# Side-chain replacements in a minibinder against a Bifidobacterium winged helix-turn-helix transcriptional regulator

Target sequence: MLTRGDITLDSTRRLVFRDHGRTLVKLTPKEYGILLELMRAEGGYVTAHELYDAVWDEPTAADPTDVIKTTIYSLRRKLADREAIVSTRGEGYRLQ

Starting binder sequence: MKFSKEIQEFLDKNLSKKQRESFERSYAFASGGKEWSDEATKDFLWSFLMDDGLDDALAALAA

Computed backbone of the complex, before any changes:
Amino acid sequence: MLTRGDITLDSTRRLVFRDHGRTLVKLTPKEYGILLELMRAEGGYVTAHELYDAVWDEPTAADPTDVIKTTIYSLRRKLADREAIVSTRGEGYRLQ
Amino acid sequence: MKFSKEIQEFLDKNLSKKQRESFERSYAFASGGKEWSDEATKDFLWSFLMDDGLDDALAALAA
Repeated sequence: MLTRGDITLDSTRRLVFRDHGRTLVKLTPKEYGILLELMRAEGGYVTAHELYDAVWDEPTAADPTDVIKTTIYSLRRKLADREAIVSTRGEGYRLQ
Repeated sequence: MKFSKEIQEFLDKNLSKKQRESFERSYAFASGGKEWSDEATKDFLWSFLMDDGLDDALAALAA
């Protein structure tokens, strides 16, 4: 069981909750994988390429930036918190 | 690709030509070439601005 902010991730059951365990969040497999990597980083930055390599089964795309941006957008919306995942140019993404 | 007048004015005021082109490419990718509602478009714009570190534009959108 991983917890950060209001987010709870049960890796055994592959369930994600927001609002301190009150609301189940339905994620696609790619969205779940990205969130898991960000949770495991414990507030550390993970680059778009690192997220792609960890979550997609394929070799790194020529430029995974748009795929990652789109998935992060969807994940922010489903977590109901625009600032849950932050980005810094050159460093990538992290959970606050 | 057609944005509402409000969104067009925001993009013109707060993004350079190059940044606006980047936004439109990312938006087309995310939307599959479809036109989202103003609400959904603003949600994506927020995410785009945060990812590209456009802090002044992000603050303007939040107002």

The site on the regulator comprises helical residues Asp66, Val67, Lys69, Thr70, Tyr73, Arg76 and Arg77, loop residues Arg82, Glu83 and Arg89, and strand residues Ser87 and Tyr93. The 63-residue starting binder meets it mainly through helices 2 and 3.

All structures and outcomes are computed, and none is confirmed by experiment. Each mutant is built from and compared with the reference, the best design so far. Replaced residues always belong to the binder.

## Ser26→Asp/Phe48→Met

Ser26 in helix 2 hydrogen-bonds to target Asp66, and Phe48 in helix 3 grazes target Lys69. Given both replacements, the mutant is expected to bind far less well than the reference. No reliable complex emerges. Repulsion between the new aspartate and Asp66 is plausible, but the two effects cannot be separated.

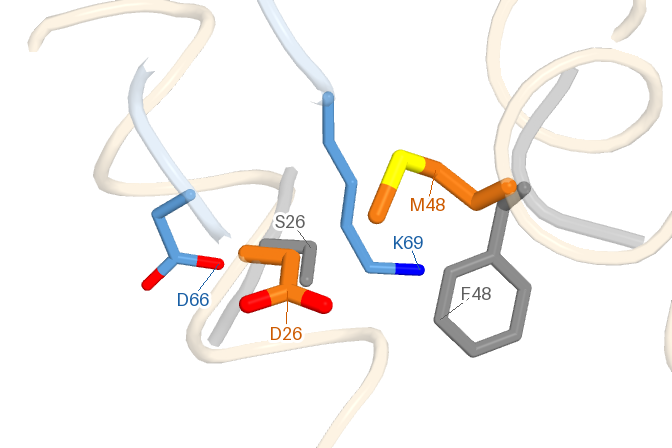
Ser26→Asp/Phe48→Met overlaid on the reference pose, with old side chains gray, new ones orange, and target Asp66 and Lys69 blue. Here and below, any dashes link polar atoms that lie close in one sampled model; the description keeps to bonds found in a majority of the models.

## Ala62→Asp

Ala62 in helix 4 has no consistent target contact. In this model, aspartate appears to leave the binder better at binding the target. Asp62 forms a salt bridge with target Arg82, which probably explains the gain. This mutant becomes the reference.

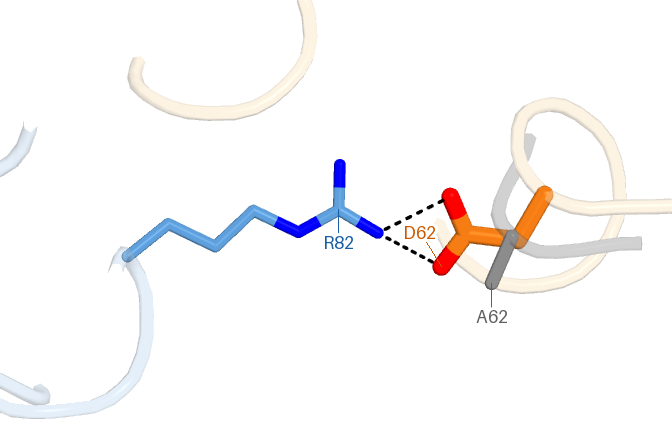
Ala62→Asp beside target Arg82.

## Asp52→Asn

Asp52 in helix 3 forms a salt bridge with target Lys69. With asparagine here, binding would probably be severely compromised. The binder cannot be placed with confidence. Asparagine is similar in size but neutral, suggesting that the charge matters.

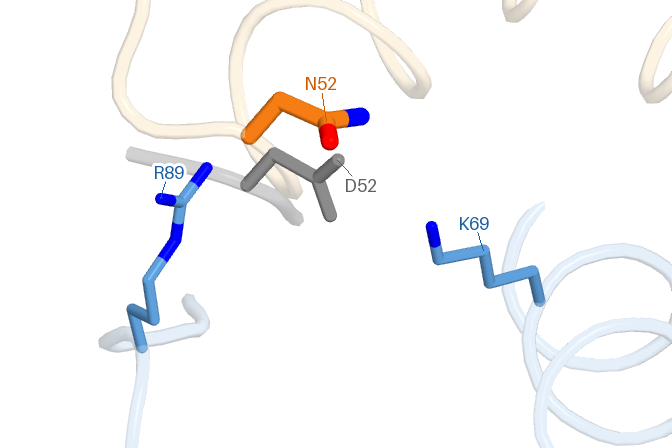
Asp52→Asn with target Lys69 and Arg89.

## Phe29→Asp

Phe29 in helix 2 rests against target Asp66, Val67 and Thr70. Given aspartate, the mutant is expected to fall far short of the reference in binding. Asp29 hydrogen-bonds to Thr70, and binder Asp51 gains contact with target Lys69, but the ring's packing is gone. That loss, and a like charge near Asp66, probably outweigh the new contacts.

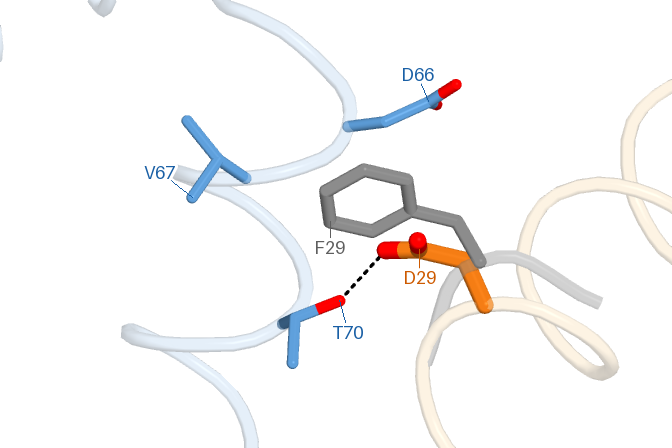
Phe29→Asp with target Asp66, Val67 and Thr70.

## Phe29→Trp

Tryptophan replaces the same ring over target Asp66, Val67 and Thr70. In this model, the replacement appears to weaken binding. Trp29 touches all three residues, so the contacts do not explain the decline; the larger ring may fit less comfortably.

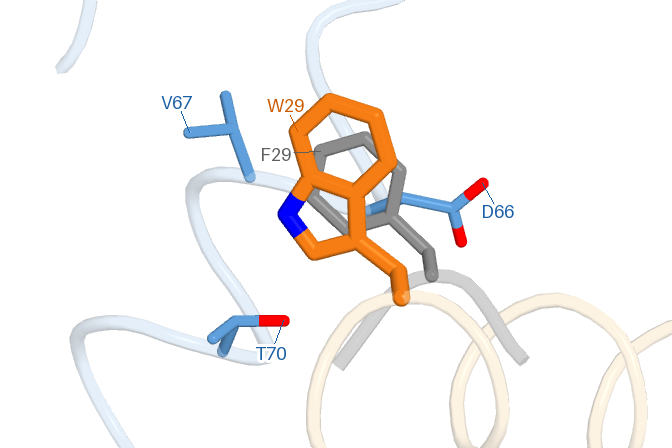
Phe29→Trp with target Asp66, Val67 and Thr70.

## Asp62→Tyr

Asp62 in helix 4 pairs with target Arg82. If tyrosine took its place, binding would probably suffer greatly. No dependable pose results. The starting design docks with alanine here, so tyrosine's bulk may add to the cost of losing the salt bridge.

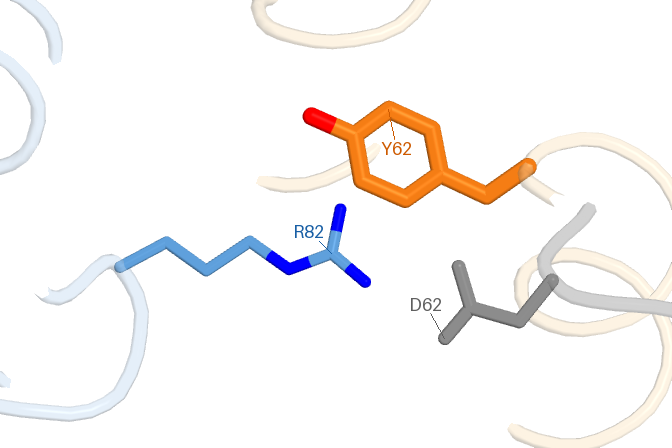
Asp62→Tyr overlaid on the reference pose, with target Arg82.

## Phe44→Met

Phe44 in helix 3 lies against target Tyr73. Given methionine, the mutant is expected to bind much more weakly than the reference. Its placement on the target is uncertain. A flexible chain probably substitutes poorly for a flat ring against tyrosine.

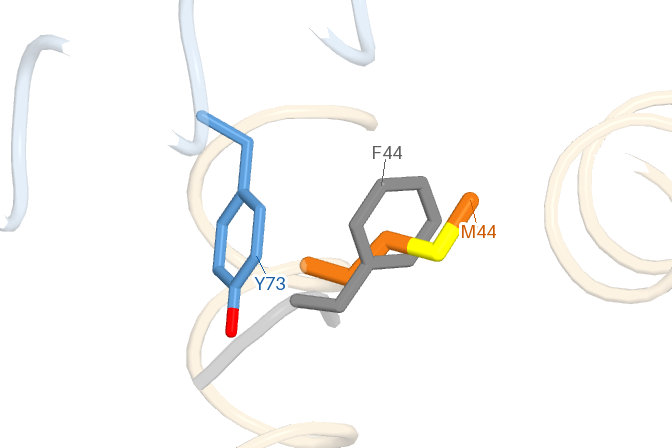
Phe44→Met overlaid on the reference pose, with target Tyr73.

## Arg25→Lys/Asp52→Asn

Arg25 in helix 2 and Asp52 in helix 3 form salt bridges with target Asp66 and Lys69, respectively. In this model, the pair of replacements appears to leave the binder far worse at binding.

Lys25 has no lasting contact, and Asn52 instead makes a backbone hydrogen bond with target Arg89. Other contacts rearrange, with gains at target Tyr73, Arg77 and Ser87 and losses at Asp66, Thr70 and Tyr93. Judging from its effect alone, Asp52→Asn could account for the decline.

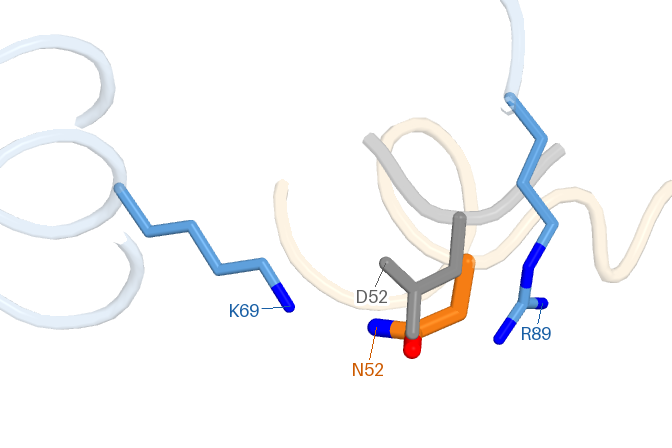
Asp52→Asn in the double mutant, with target Lys69 and Arg89.

## Phe48→Ala

Phe48 in helix 3 makes only marginal contact with target Lys69. If it were shortened to alanine, binding would probably be greatly impaired. The prediction yields no trustworthy arrangement. So slight a contact hardly explains this; the ring may instead support the binder's own fold.

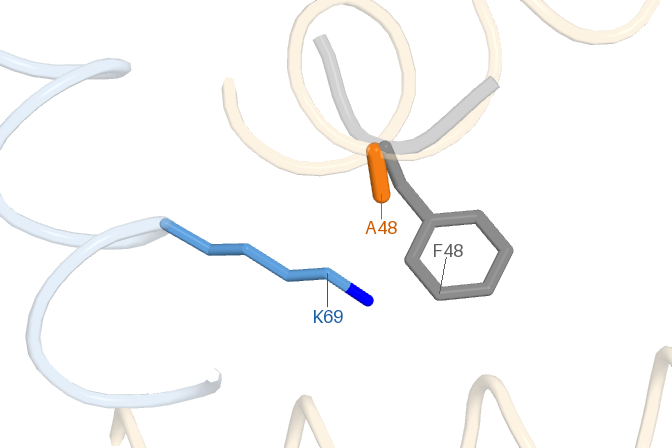
Phe48→Ala with target Lys69.

## Phe29→Gly/Ser47→Thr

Phe29 covers target Asp66, Val67 and Thr70, while Ser47 in helix 3 touches target Tyr73 and hydrogen-bonds to Arg76. Given both replacements, the mutant is expected to trail the reference in binding by a wide margin. Its pose is unresolved. Glycine removes the ring and may loosen helix 2, and threonine may crowd the interface, but neither effect is isolated.

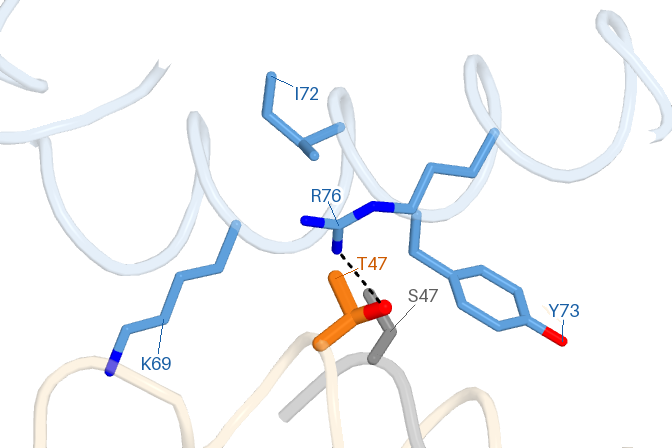
Ser47→Thr with target Lys69, Ile72, Tyr73 and Arg76.

## Phe29→His/Asp52→Asn

Phe29 sits on target Asp66, Val67 and Thr70, and Asp52 pairs with target Lys69. In this model, replacing both appears to weaken binding sharply. No convincing complex forms. Because Asp52→Asn is very damaging alone, little can be inferred about histidine.

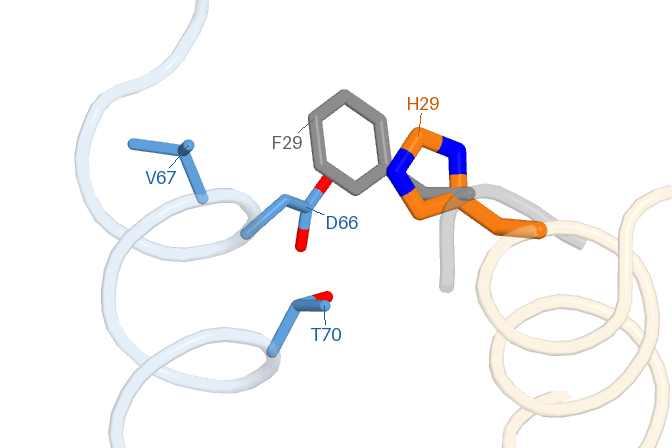
Phe29→His with target Asp66, Val67 and Thr70.

## Asp43→Leu/Phe48→Trp

Both positions lie in helix 3. Asp43, paired with target Arg82 in the starting design, only brushes target Tyr73 in the reference, as Phe48 does target Lys69. If both replacements were made, binding would probably be improved.

Leu43 nestles against target Tyr73, Arg77 and Arg82, while Trp48 still scarcely reaches Lys69. Binder Trp46 gains contact with target Arg76, and binder Asp51 a hydrogen bond to target Ser87, although binder Arg25 loses its salt bridge. Leucine plausibly suits the tyrosine ring and the arginines' aliphatic stems, but the gain belongs to the pair. Both replacements enter the reference.

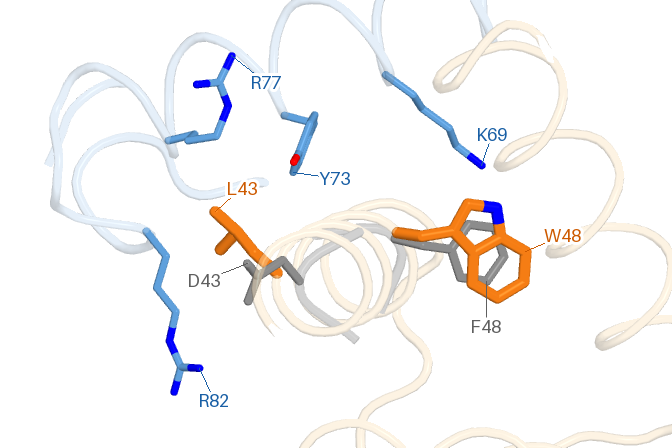
Asp43→Leu/Phe48→Trp with target Lys69, Tyr73, Arg77 and Arg82.

## Phe44→Tyr

Phe44 still adjoins target Tyr73. Given tyrosine, the mutant is expected to fall short of the reference in binding. Tyr44 keeps the contact, but binder Ser26 loses its hydrogen bond to target Asp66. Accommodating the added hydroxyl may shift the binder.

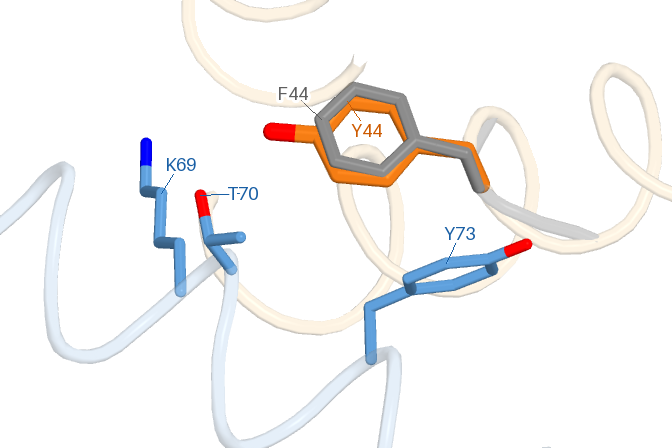
Phe44→Tyr with target Lys69, Thr70 and Tyr73.

## Met50→Glu

Met50 in helix 3 makes a backbone hydrogen bond with target Ser87. In this model, glutamate appears to leave the binder worse at binding. Glu50 loses that bond and only skims target Arg76, Val86 and Ser87. Its charge may be partly shielded from water without a compensating salt bridge.

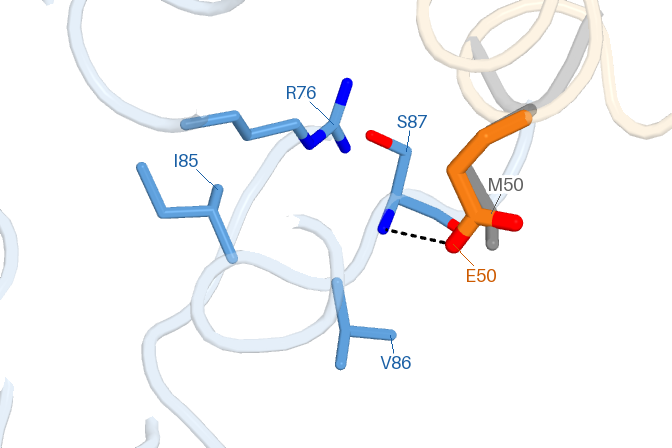
Met50→Glu with target Arg76, Ile85, Val86 and Ser87.

## Ala30→Glu/Phe44→Met

Ala30 in helix 2 contacts target Thr70, and Phe44 contacts target Tyr73. With both replaced, binding would probably be compromised. Glu30 reaches Thr70 and Tyr73, Met44 retains Tyr73, and binder Ser47 gains a backbone hydrogen bond with target Arg76. However, binder Ser26 and Phe29 release target Asp66, and Phe29 also leaves Val67, suggesting that helix 2 moves. Phe44→Met alone fares poorly on an earlier reference, so the role of Glu30 remains unclear.

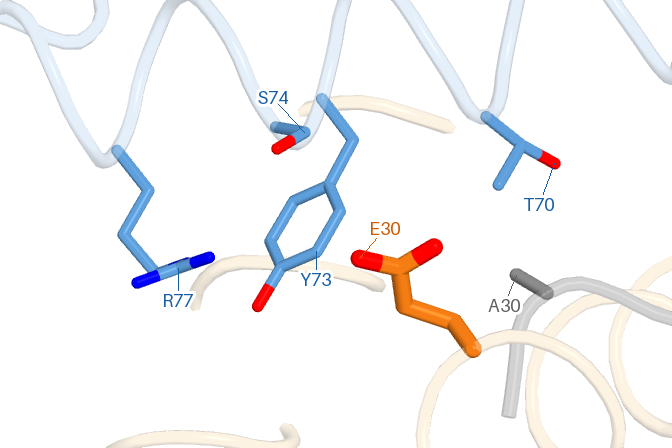
Ala30→Glu with target Thr70, Tyr73, Ser74 and Arg77.

## Asp52→Glu

Asp52 holds the salt bridge to target Lys69. Given glutamate, the mutant is expected to surpass the reference in binding. Glu52 keeps the bridge, while binder Ser47 and Asp51 gain backbone hydrogen bonds with target Arg76 and Ser87, respectively. Unlike asparagine, glutamate preserves the charge, and its extra methylene may let helix 3 settle better. This mutant becomes the reference.

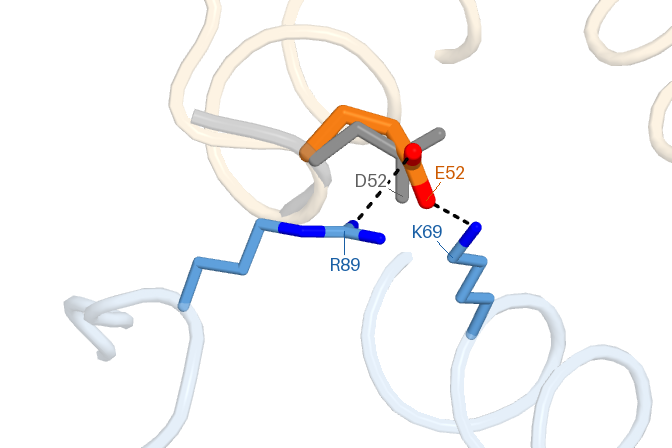
Asp52→Glu with target Lys69 and Arg89.

## Met50→Gln

Met50 retains its backbone hydrogen bond with target Ser87. In this model, glutamine appears to leave binding about the same. Gln50 hydrogen-bonds to target Arg76 and Ser87, including the latter's backbone. The neutral amide may avoid glutamate's penalty, with its bonds merely repaying the cost of shedding water. Met50 is kept.

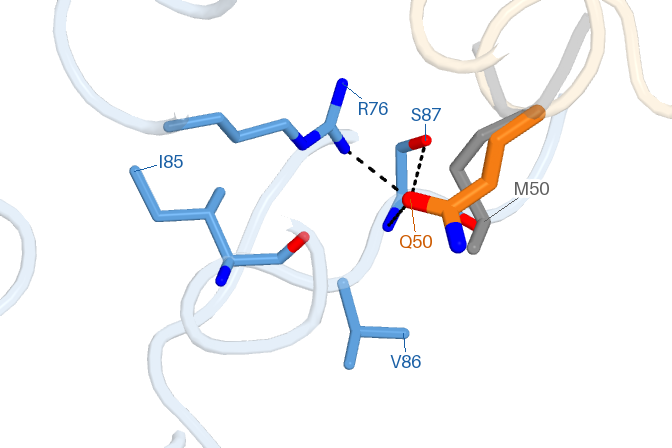
Met50→Gln with target Arg76, Ile85, Val86 and Ser87.

## The resulting design and the target's preferences

The best design carries Asp43→Leu/Phe48→Trp/Asp52→Glu/Ala62→Asp. It is predicted to bind far better than the starting design, and its interface is modelled with confidence.

Final binder sequence: MKFSKEIQEFLDKNLSKKQRESFERSYAFASGGKEWSDEATKLFLWSWLMDEGLDDALAALDA

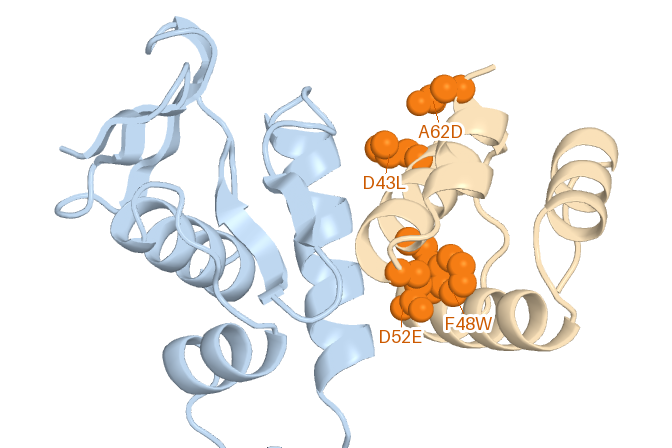
The final complex, with the target pale blue, the binder pale orange, and side chains that differ from the start as orange spheres.

The predictions favor acidic side chains that reach specific basic partners: binder Glu52 with target Lys69, Asp62 with Arg82, and the unvaried Asp51 with Arg76. Binder Asp51 also hydrogen-bonds to target Ser87 and Tyr93.

They also favor close packing around target Tyr73, supplied by binder Trp36, Leu43, Phe44 and Ser47, with binder Trp46 covering target Arg76, Arg82 and Glu83. Phenylalanine is the best residue tried at binder positions 29 and 44. Position 48 appears to need a large aromatic side chain, with tryptophan tested only alongside Leu43, and position 50 accepts neutral methionine or glutamine.

The predictions disfavor neutralizing position 52, truncating position 48, or placing tyrosine at 62. Although the site is rich in basic residues, they also disfavor acids at 29 and 50, where the charge finds no salt bridge.